# A nanobody against a DUF1801 protein from Phnomibacter

The surface this nanobody covers is mostly helical, a patch of methionine, leucine and proline bordered by glutamines. It belongs to a DUF1801 domain-containing protein from Phnomibacter.

Target sequence: MAKPNKTSPNSADPMAFLQAAATAAQLPDCLQIAQLLQEATGHPPRMWGDAIVGFGQYHYKYESGREADFMLVGFAPRKSGISLYIYAHIPANEALLRQLGKYKMGRSCITIQQLQHINTVVMQQIAQQTMAHLQAKWPNPGT

Starting nanobody: DVQLVESGGGLVQPGGSLRLSCAASESITSGYSMAWYRQGPGEQRELVAVIFSSGGTYYADSVKGRFTISRDNAKNMVYLLMSNLRPEDTAVYYCNRLPGGPWGQGTQVTVSS

The predicted pose of the binder on its target:
């Protein structure tokens, strides 16, 4: 999944996207994940790019001059599983990951096969830690 | 702010039926998906049924074949017809506009064993 400049927010309907993109087996989990991440972050779901349902926003600016808006957390249904974009690389999240359940760690996301394979309270805690970390590091929410 | 008000809950015997209603305080817009959730004692809120803006529906496996979601856009109403009720269907039932809300206050359904 492309990251910085390819993934920007838009007005497409996340529910229509999930209905079309998730398999019948994934759809209930995706709808539940959307509710749980909204509860954890206080932000409504919004499409980012053509395939990610995201929550919240921050604006990063690196020393190189590269800058953009990005979601605080998010998820995407994939053929290989549900990708959770909830993980900042911080010590609190490393500890929480040990309690999360059955997942695979990727380069930029955590992949789960079914929501029942993980502890959803822990998933919400990881999302909250990531949100707090990003907002402290990048306090500008962007445009 | 738009409000959703659930009604139609109550005490019912196993095997019985209830129809839940969800009234919106105004037309909040055509094109929204609407959902019913429930929360039993000590449980997390569980998705029960969705009626998508496209007209399609989704049902949780635990209620499939027993519950029917419908809506009347002219009246700003969403319904959940529940039949063949079981004790495990006991919960507070919430209406929700997807995505992200608003939520209603909920209506209690109690199925006595």
């Amino acid at each position: 999944m492309a990251k910085p400049n390819k993934t920007s927010p838009n007005s497409a309907d996340p529910m229509a996207f999930l209905q079309a993109a998730a398999t019948a087996a994934q759809l209930p989990d995706c709808l539940q994940i959307a509710q749980l991440l909204q509860e954890a972050t206080g932000h409504p779901p919004r499409m980012w790019g053509d395939a990610i349902v995201g929550f919240g926003q921050y604006h990063y600016k690196y020393e190189s001059g590269r800058e953009a808006d990005f979601m605080l957390v998010g998820f995407a249904p994939r053929k290989s599983g549900i990708s959770l974009y909830i993980y900042a690389h911080i010590p609190a999240n490393e500890a929480l990951l040990r309690q999360l359940g059955k997942y695979k760690m990727g380069r930029s996301c955590i992949t789960i096969q079914q929501l029942q394979h993980i502890n959803t309270v822990v998933m919400q805690q990881i999302a909250q830690q990531t949100m707090a970390h990003l907002q402290a590091k990048w306090p500008n929410p962007g445009t | 702010d738009v409000q959703l008000v659930e009604s139609g809950g109550g005490l019912v015997q196993p095997g019985g039926s209830l129809r839940l209603s969800c009234a919106a305080s105004e037309s909040i817009t055509s094109g929204y998906s609407m959902a019913w959730y429930r929360q039993g004692p000590g449980e997390q809120r569980e998705l029960v049924a969705v009626i998508f803006s496209s007209g399609g529906t989704y049902y949780a496996d635990s209620v499939k074949g027993r519950f029917t979601i419908s809506r009347d856009n002219a009246k700003n109403m969403v319904y959940l017809l529940m039949s063949n009720l079981r004790p495990e269907d006991t919960a507070v039932y919430y209406c929700n506009r997807l995505p992200g809300g608003p939520w209603g206050q909920g209506t209690q359904v109690t199925v006595s064993s």

Numbering is sequential along each chain, with no antibody scheme applied. All structures and outcomes here are computed, and none has been tested at the bench.

In the starting model, the binder's CDR3 sets L98 and P99 against target M15, while the G100 backbone hydrogen-bonds to Q38. From CDR2, F52 lies on target Q19 and L27, S54 hydrogen-bonds to Q19, and Y58 rests on P28. Framework L47 meets target L31, and Y37 and W103 meet Q35. Each round alters the binder and is judged against the incumbent, the best design so far.

## Round 1: P99→L

With P99→L in CDR3, computed binding goes down. The proline sits against target M15 and P45, whereas the leucine variant has no reliable pose. Leucine is also hydrophobic, so the loss may reflect proline's compact shape or its restraint on the loop.

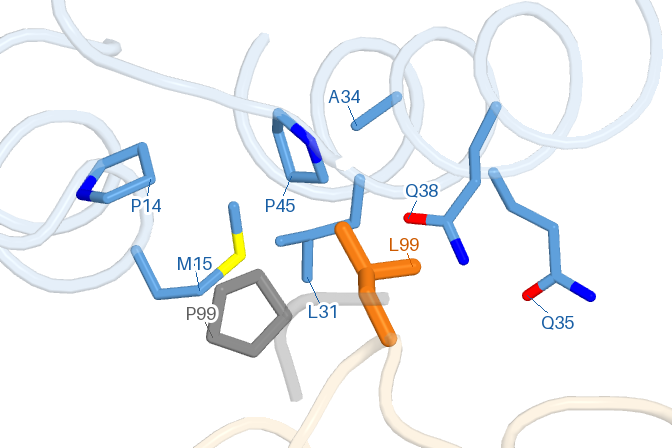
P99→L near target M15, Q38 and P45, with the old side chain gray, the new one orange and target residues blue. Dashes in these pictures mark polar contacts in a single prediction; the discussion ignores those that don't recur across predictions.

## Round 2: S33→W

S33→W in CDR1 underperforms in silico. Serine only grazes target M15, and with tryptophan the binder cannot be placed with confidence. The indole may be too bulky here.

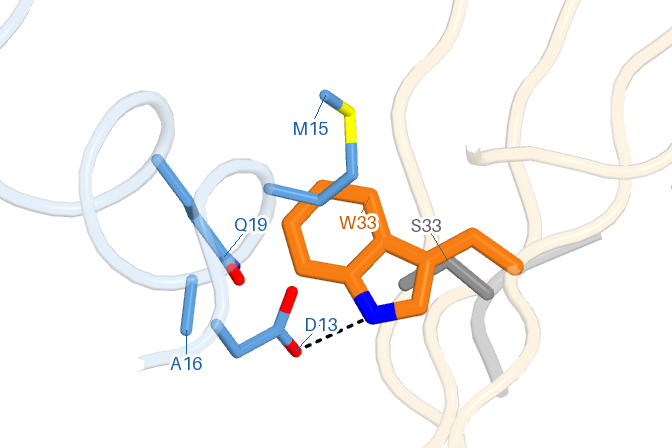
S33→W beside target D13, M15 and Q19.

## Round 3: L98→F

The predicted effect of L98→F in CDR3 is negative. Leucine lies against target M15, and the phenylalanine variant finds no convincing pose. Aromatic rings often pair well with methionine, so the contacts offer no clear explanation.

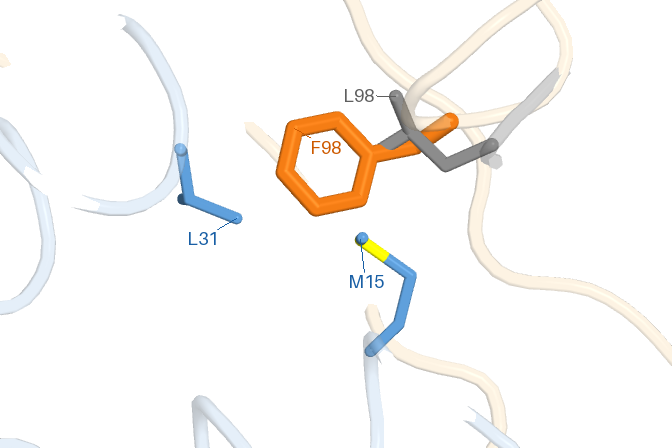
L98→F near target M15 and L31, with the variant laid onto the earlier pose.

## Round 4: S33→W and L98→F

Together, S33→W and L98→F score below the incumbent. Both enlarge side chains next to target M15, and the pose is again uncertain. Neither rescues the other.

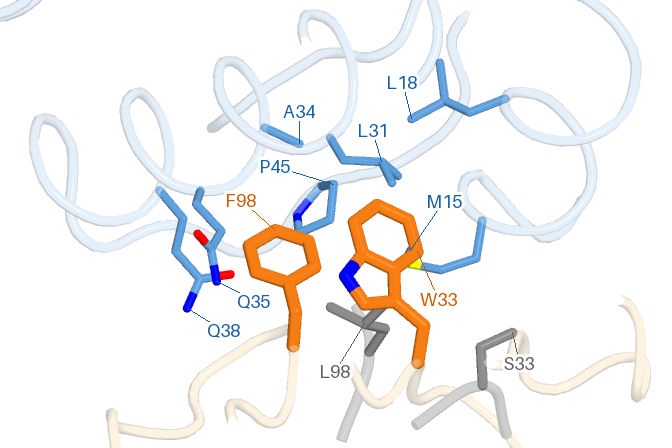
L98→F and S33→W around target M15, L31 and Q35.

## Round 5: S33→W and P99→L

The variant with S33→W and P99→L is predicted to bind more weakly. No dependable arrangement replaces the original contacts with target M15 and P45, as with either substitution alone. The starting design remains the incumbent.

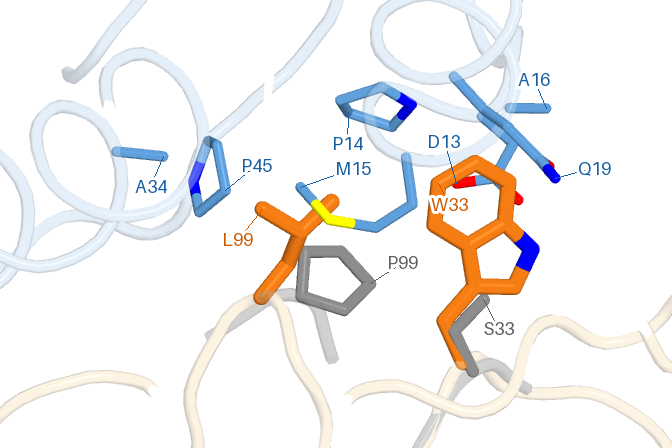
P99→L and S33→W near target M15 and P45, overlaid on the earlier pose.

## Round 6: G56→K and L98→F

Pairing G56→K in CDR2 with L98→F sends computed binding sharply up. Lysine lies along target Q19, which glycine scarcely reached, and F98 spans both M15 and L31. Binder S33 and S53 engage target D13, and F52 trades L27 for L31. The S54 hydrogen bond to Q19 and the W103 contact with Q35 are lost.

Since L98→F underperformed alone, lysine appears to help settle a pose that can use the ring, though G56→K is never tested by itself. Both substitutions are carried forward.

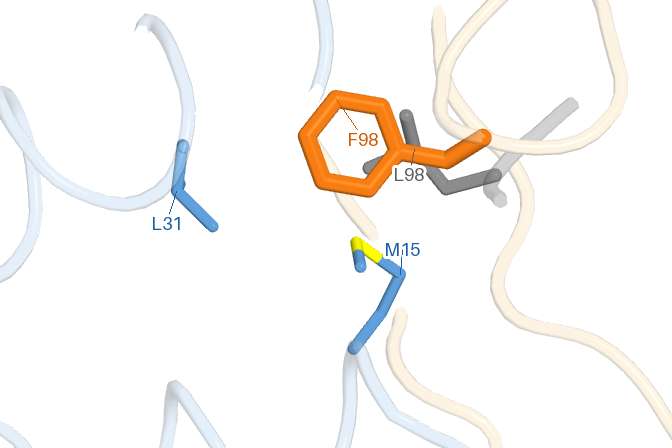
L98→F with target M15 and L31.

## Round 7: P99→L

On this background, P99→L scores far below the incumbent. Proline now touches target M15, A34, Q35 and P45, and its backbone hydrogen-bonds to Q38. With leucine the pose becomes unreliable, again suggesting that the loop depends on proline's geometry.

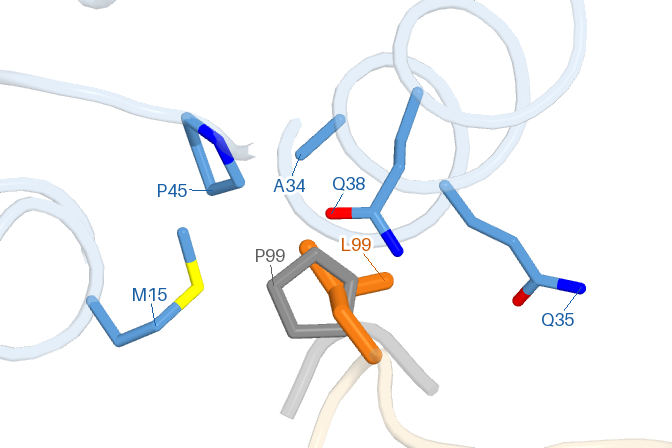
P99→L among target M15, A34, Q35, Q38 and P45.

## Round 8: S33→Q and Y58→F

The combination of S33→Q and Y58→F outperforms the incumbent in silico. Q33 stays on target M15 but gives up serine's hydrogen bond to D13. In CDR2, F58 keeps tyrosine's contacts with P28 and L31 and adds L27, a nonpolar patch that plausibly suits a ring without a hydroxyl.

Binder Y37 gains a hydrogen bond to target Q32, and Y37 and F98 both pick up Q35. Meanwhile S53 leaves D13 and K56 draws back from Q19. The credit cannot be divided between the substitutions, and both are kept.

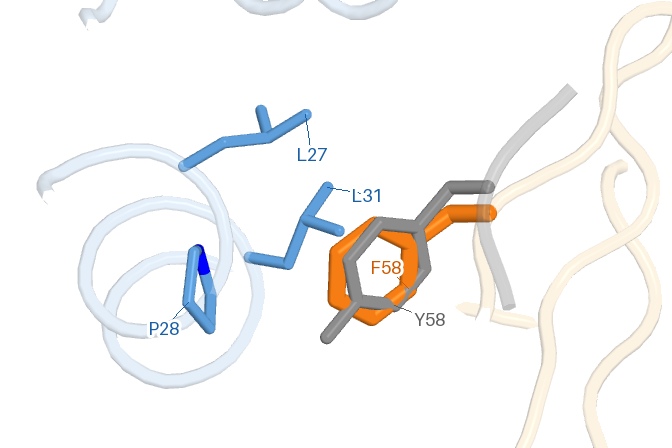
Y58→F against target L27, P28 and L31.

## Round 9: G100→D

G100→D in CDR3 has a strongly negative predicted effect. The glycine backbone hydrogen-bonds to target Q35, while the aspartate variant yields no trustworthy pose. Charge repulsion from nearby target E39 is one possible cause, and lost backbone freedom is another.

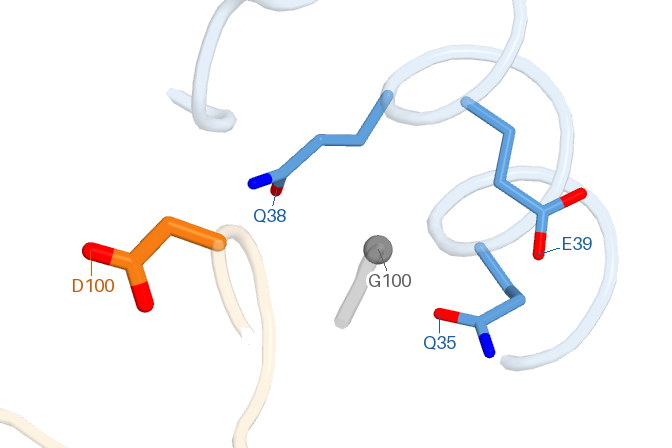
G100→D near target Q35, Q38 and E39, superposed on the earlier pose.

## Round 10: G100→N

With G100→N, the binder is predicted to bind much more weakly. The pose that supported the backbone bond to target Q35 is again in doubt. Asparagine is neutral, so charge cannot explain both results; more likely the position needs glycine's small size or flexibility.

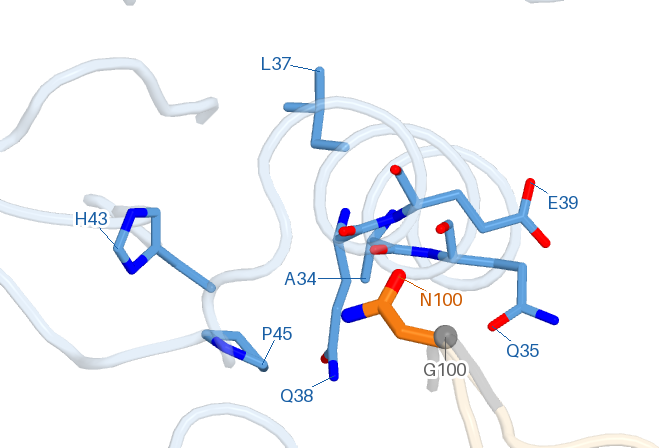
G100→N near target Q35, Q38 and E39, set onto the earlier pose.

## Round 11: F52→I and K56→V

Computed binding drops steeply with F52→I and K56→V, both in CDR2. F52 bridges target M15, Q19 and L31, whereas K56 only brushes Q19, and the variant has no settled pose. Losing the broad ring is a plausible cause, but the two effects are not separated.

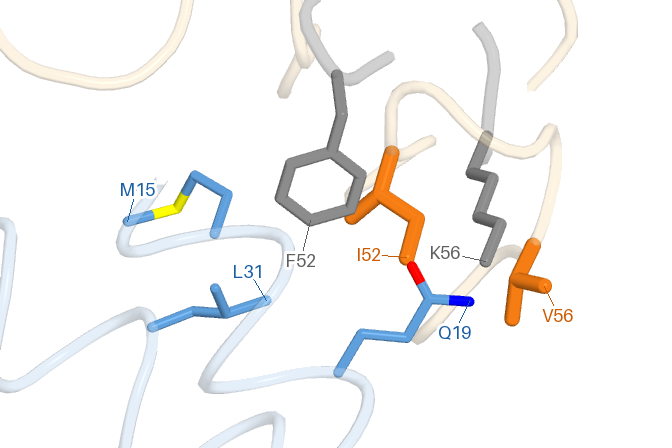
F52→I and K56→V facing target M15, Q19 and L31.

## Round 12: Q33→F

Q33→F is predicted to bind more tightly. Glutamine touches target M15, while phenylalanine reaches L31 as well, probably a better match for this hydrophobic pair. The pose shifts, bringing binder Y32 onto target P14, M15 and P45. Binder Y37 loses Q32 and Q35, and F52 leaves M15.

Tryptophan's earlier showing may therefore reflect its greater size or the different background, rather than any aversion to aromatics. The F33 design becomes the incumbent.

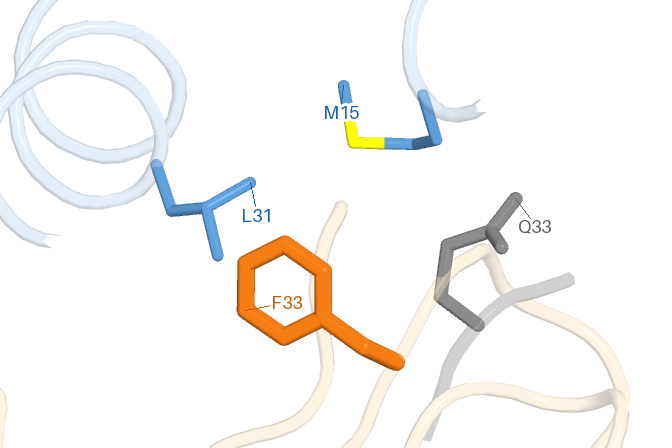
Q33→F against target M15 and L31.

## Round 13: Y32→R

Y32→R in CDR1 underperforms by a wide margin in silico. Tyrosine rests on target P14, M15 and P45, and the arginine variant cannot be positioned reliably. A flexible, charged side chain seems a poor replacement for a flat ring against prolines and methionine.

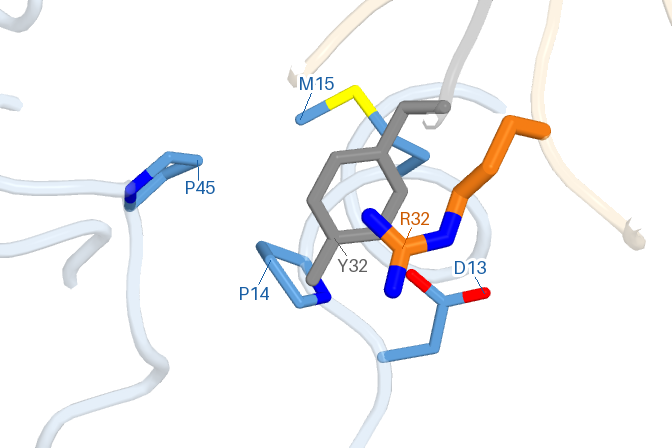
Y32→R near target D13, P14, M15 and P45.

## Round 14: F98→L

The reversion F98→L scores far below the incumbent. The ring now contacts target M15, A34, Q35, Q38 and P45, and restoring leucine leaves the pose uncertain. Leucine was preferable in the starting design, so the value of phenylalanine apparently depends on its neighbours and the pose they set.

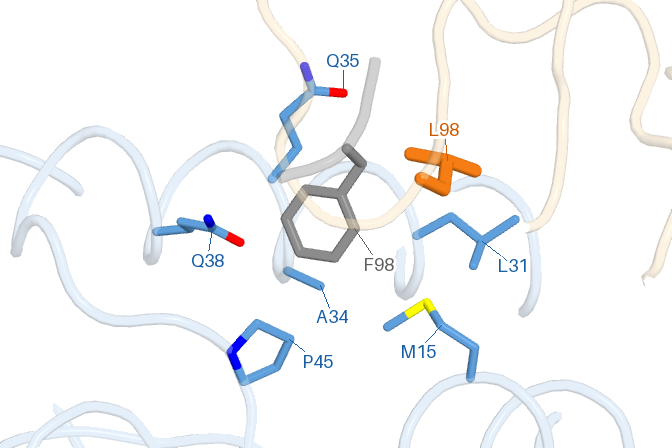
F98→L among target M15, A34, Q35, Q38 and P45.

## Round 15: F33→Q and F52→L

For F33→Q with F52→L, the predicted effect is strongly negative. F33 covers target M15 and L31, F52 covers Q19 and L31, and without them no credible pose emerges. This variant differs from the round 8 design only by F52→L, which points to a need for the ring at 52.

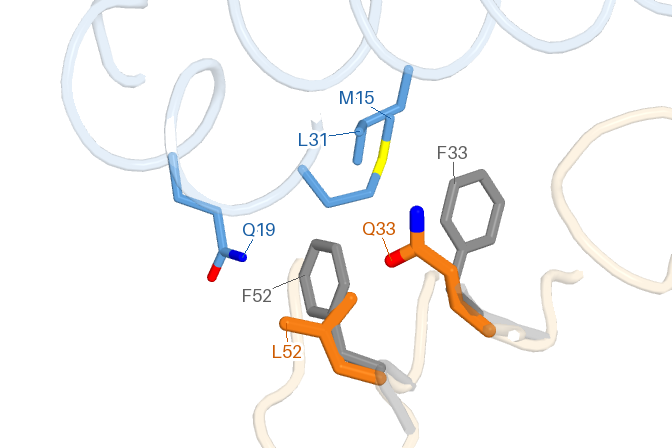
F52→L and F33→Q near target M15, Q19 and L31, mapped onto the earlier pose.

## Round 16: F98→Q and P99→L

F98→Q with P99→L takes computed binding far down. F98 spans the surface from target M15 to P45, and P99 leans on Q38; the variant has no well-defined placement. Either change could be responsible, since both positions have already proved sensitive.

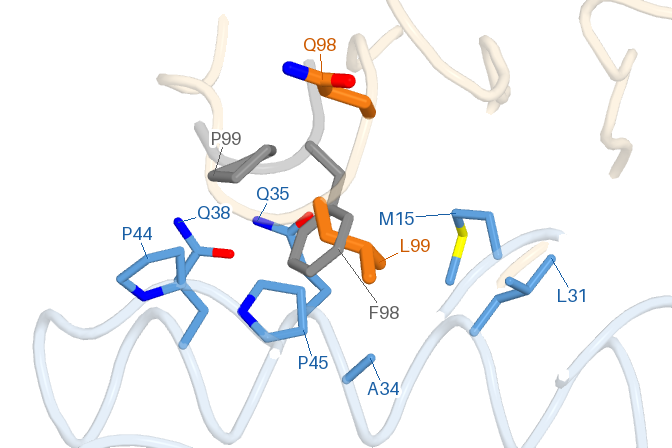
P99→L and F98→Q around target M15, Q35, Q38 and P45.

## What this target wants

The best design is the one from round 12, carrying S33→F, G56→K, Y58→F and L98→F. It has a confidently modelled interface and is predicted to bind far more tightly than the start.

Final nanobody: DVQLVESGGGLVQPGGSLRLSCAASESITSGYFMAWYRQGPGEQRELVAVIFSSGKTFYADSVKGRFTISRDNAKNMVYLLMSNLRPEDTAVYYCNRFPGGPWGQGTQVTVSS

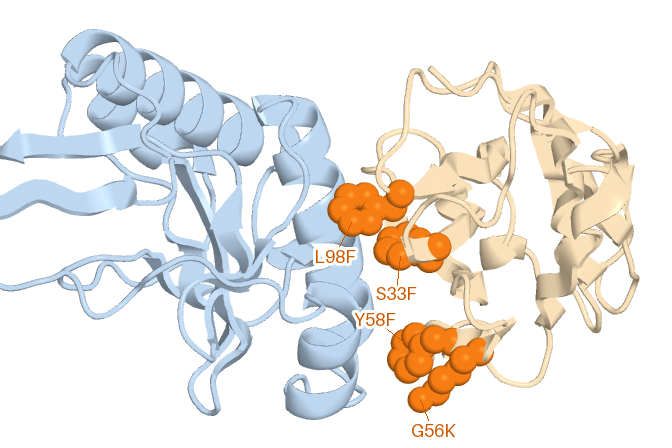
The final complex, with the target pale blue, the binder pale orange and side chains that differ from the start as orange spheres.

The predictions favor aromatic rings around target M15 and L31. Binder Y32 covers target P14, M15 and P45, F33 bridges M15 and L31, and F52 joins L31 to Q19. F98 extends from M15 toward Q35 and Q38, while F58 caps L27 and P28. K56 is worth keeping because F98 first succeeds alongside it, although its final contacts do not explain its role.

The framework adds contacts that no round tests. Binder L47 sits on target L31, with V50 of CDR2, and the R45 and L47 backbones hydrogen-bond to target Q32. Binder Q44 hydrogen-bonds to I118 and T120, and W103 to E39.

The models also favor keeping proline at 99 and glycine at 100, probably for the shape of CDR3. They argue against arginine at 32, smaller aliphatic side chains at 52, and tryptophan at 33 in the starting background. At 98 they favor phenylalanine over leucine only once the surrounding positions support it.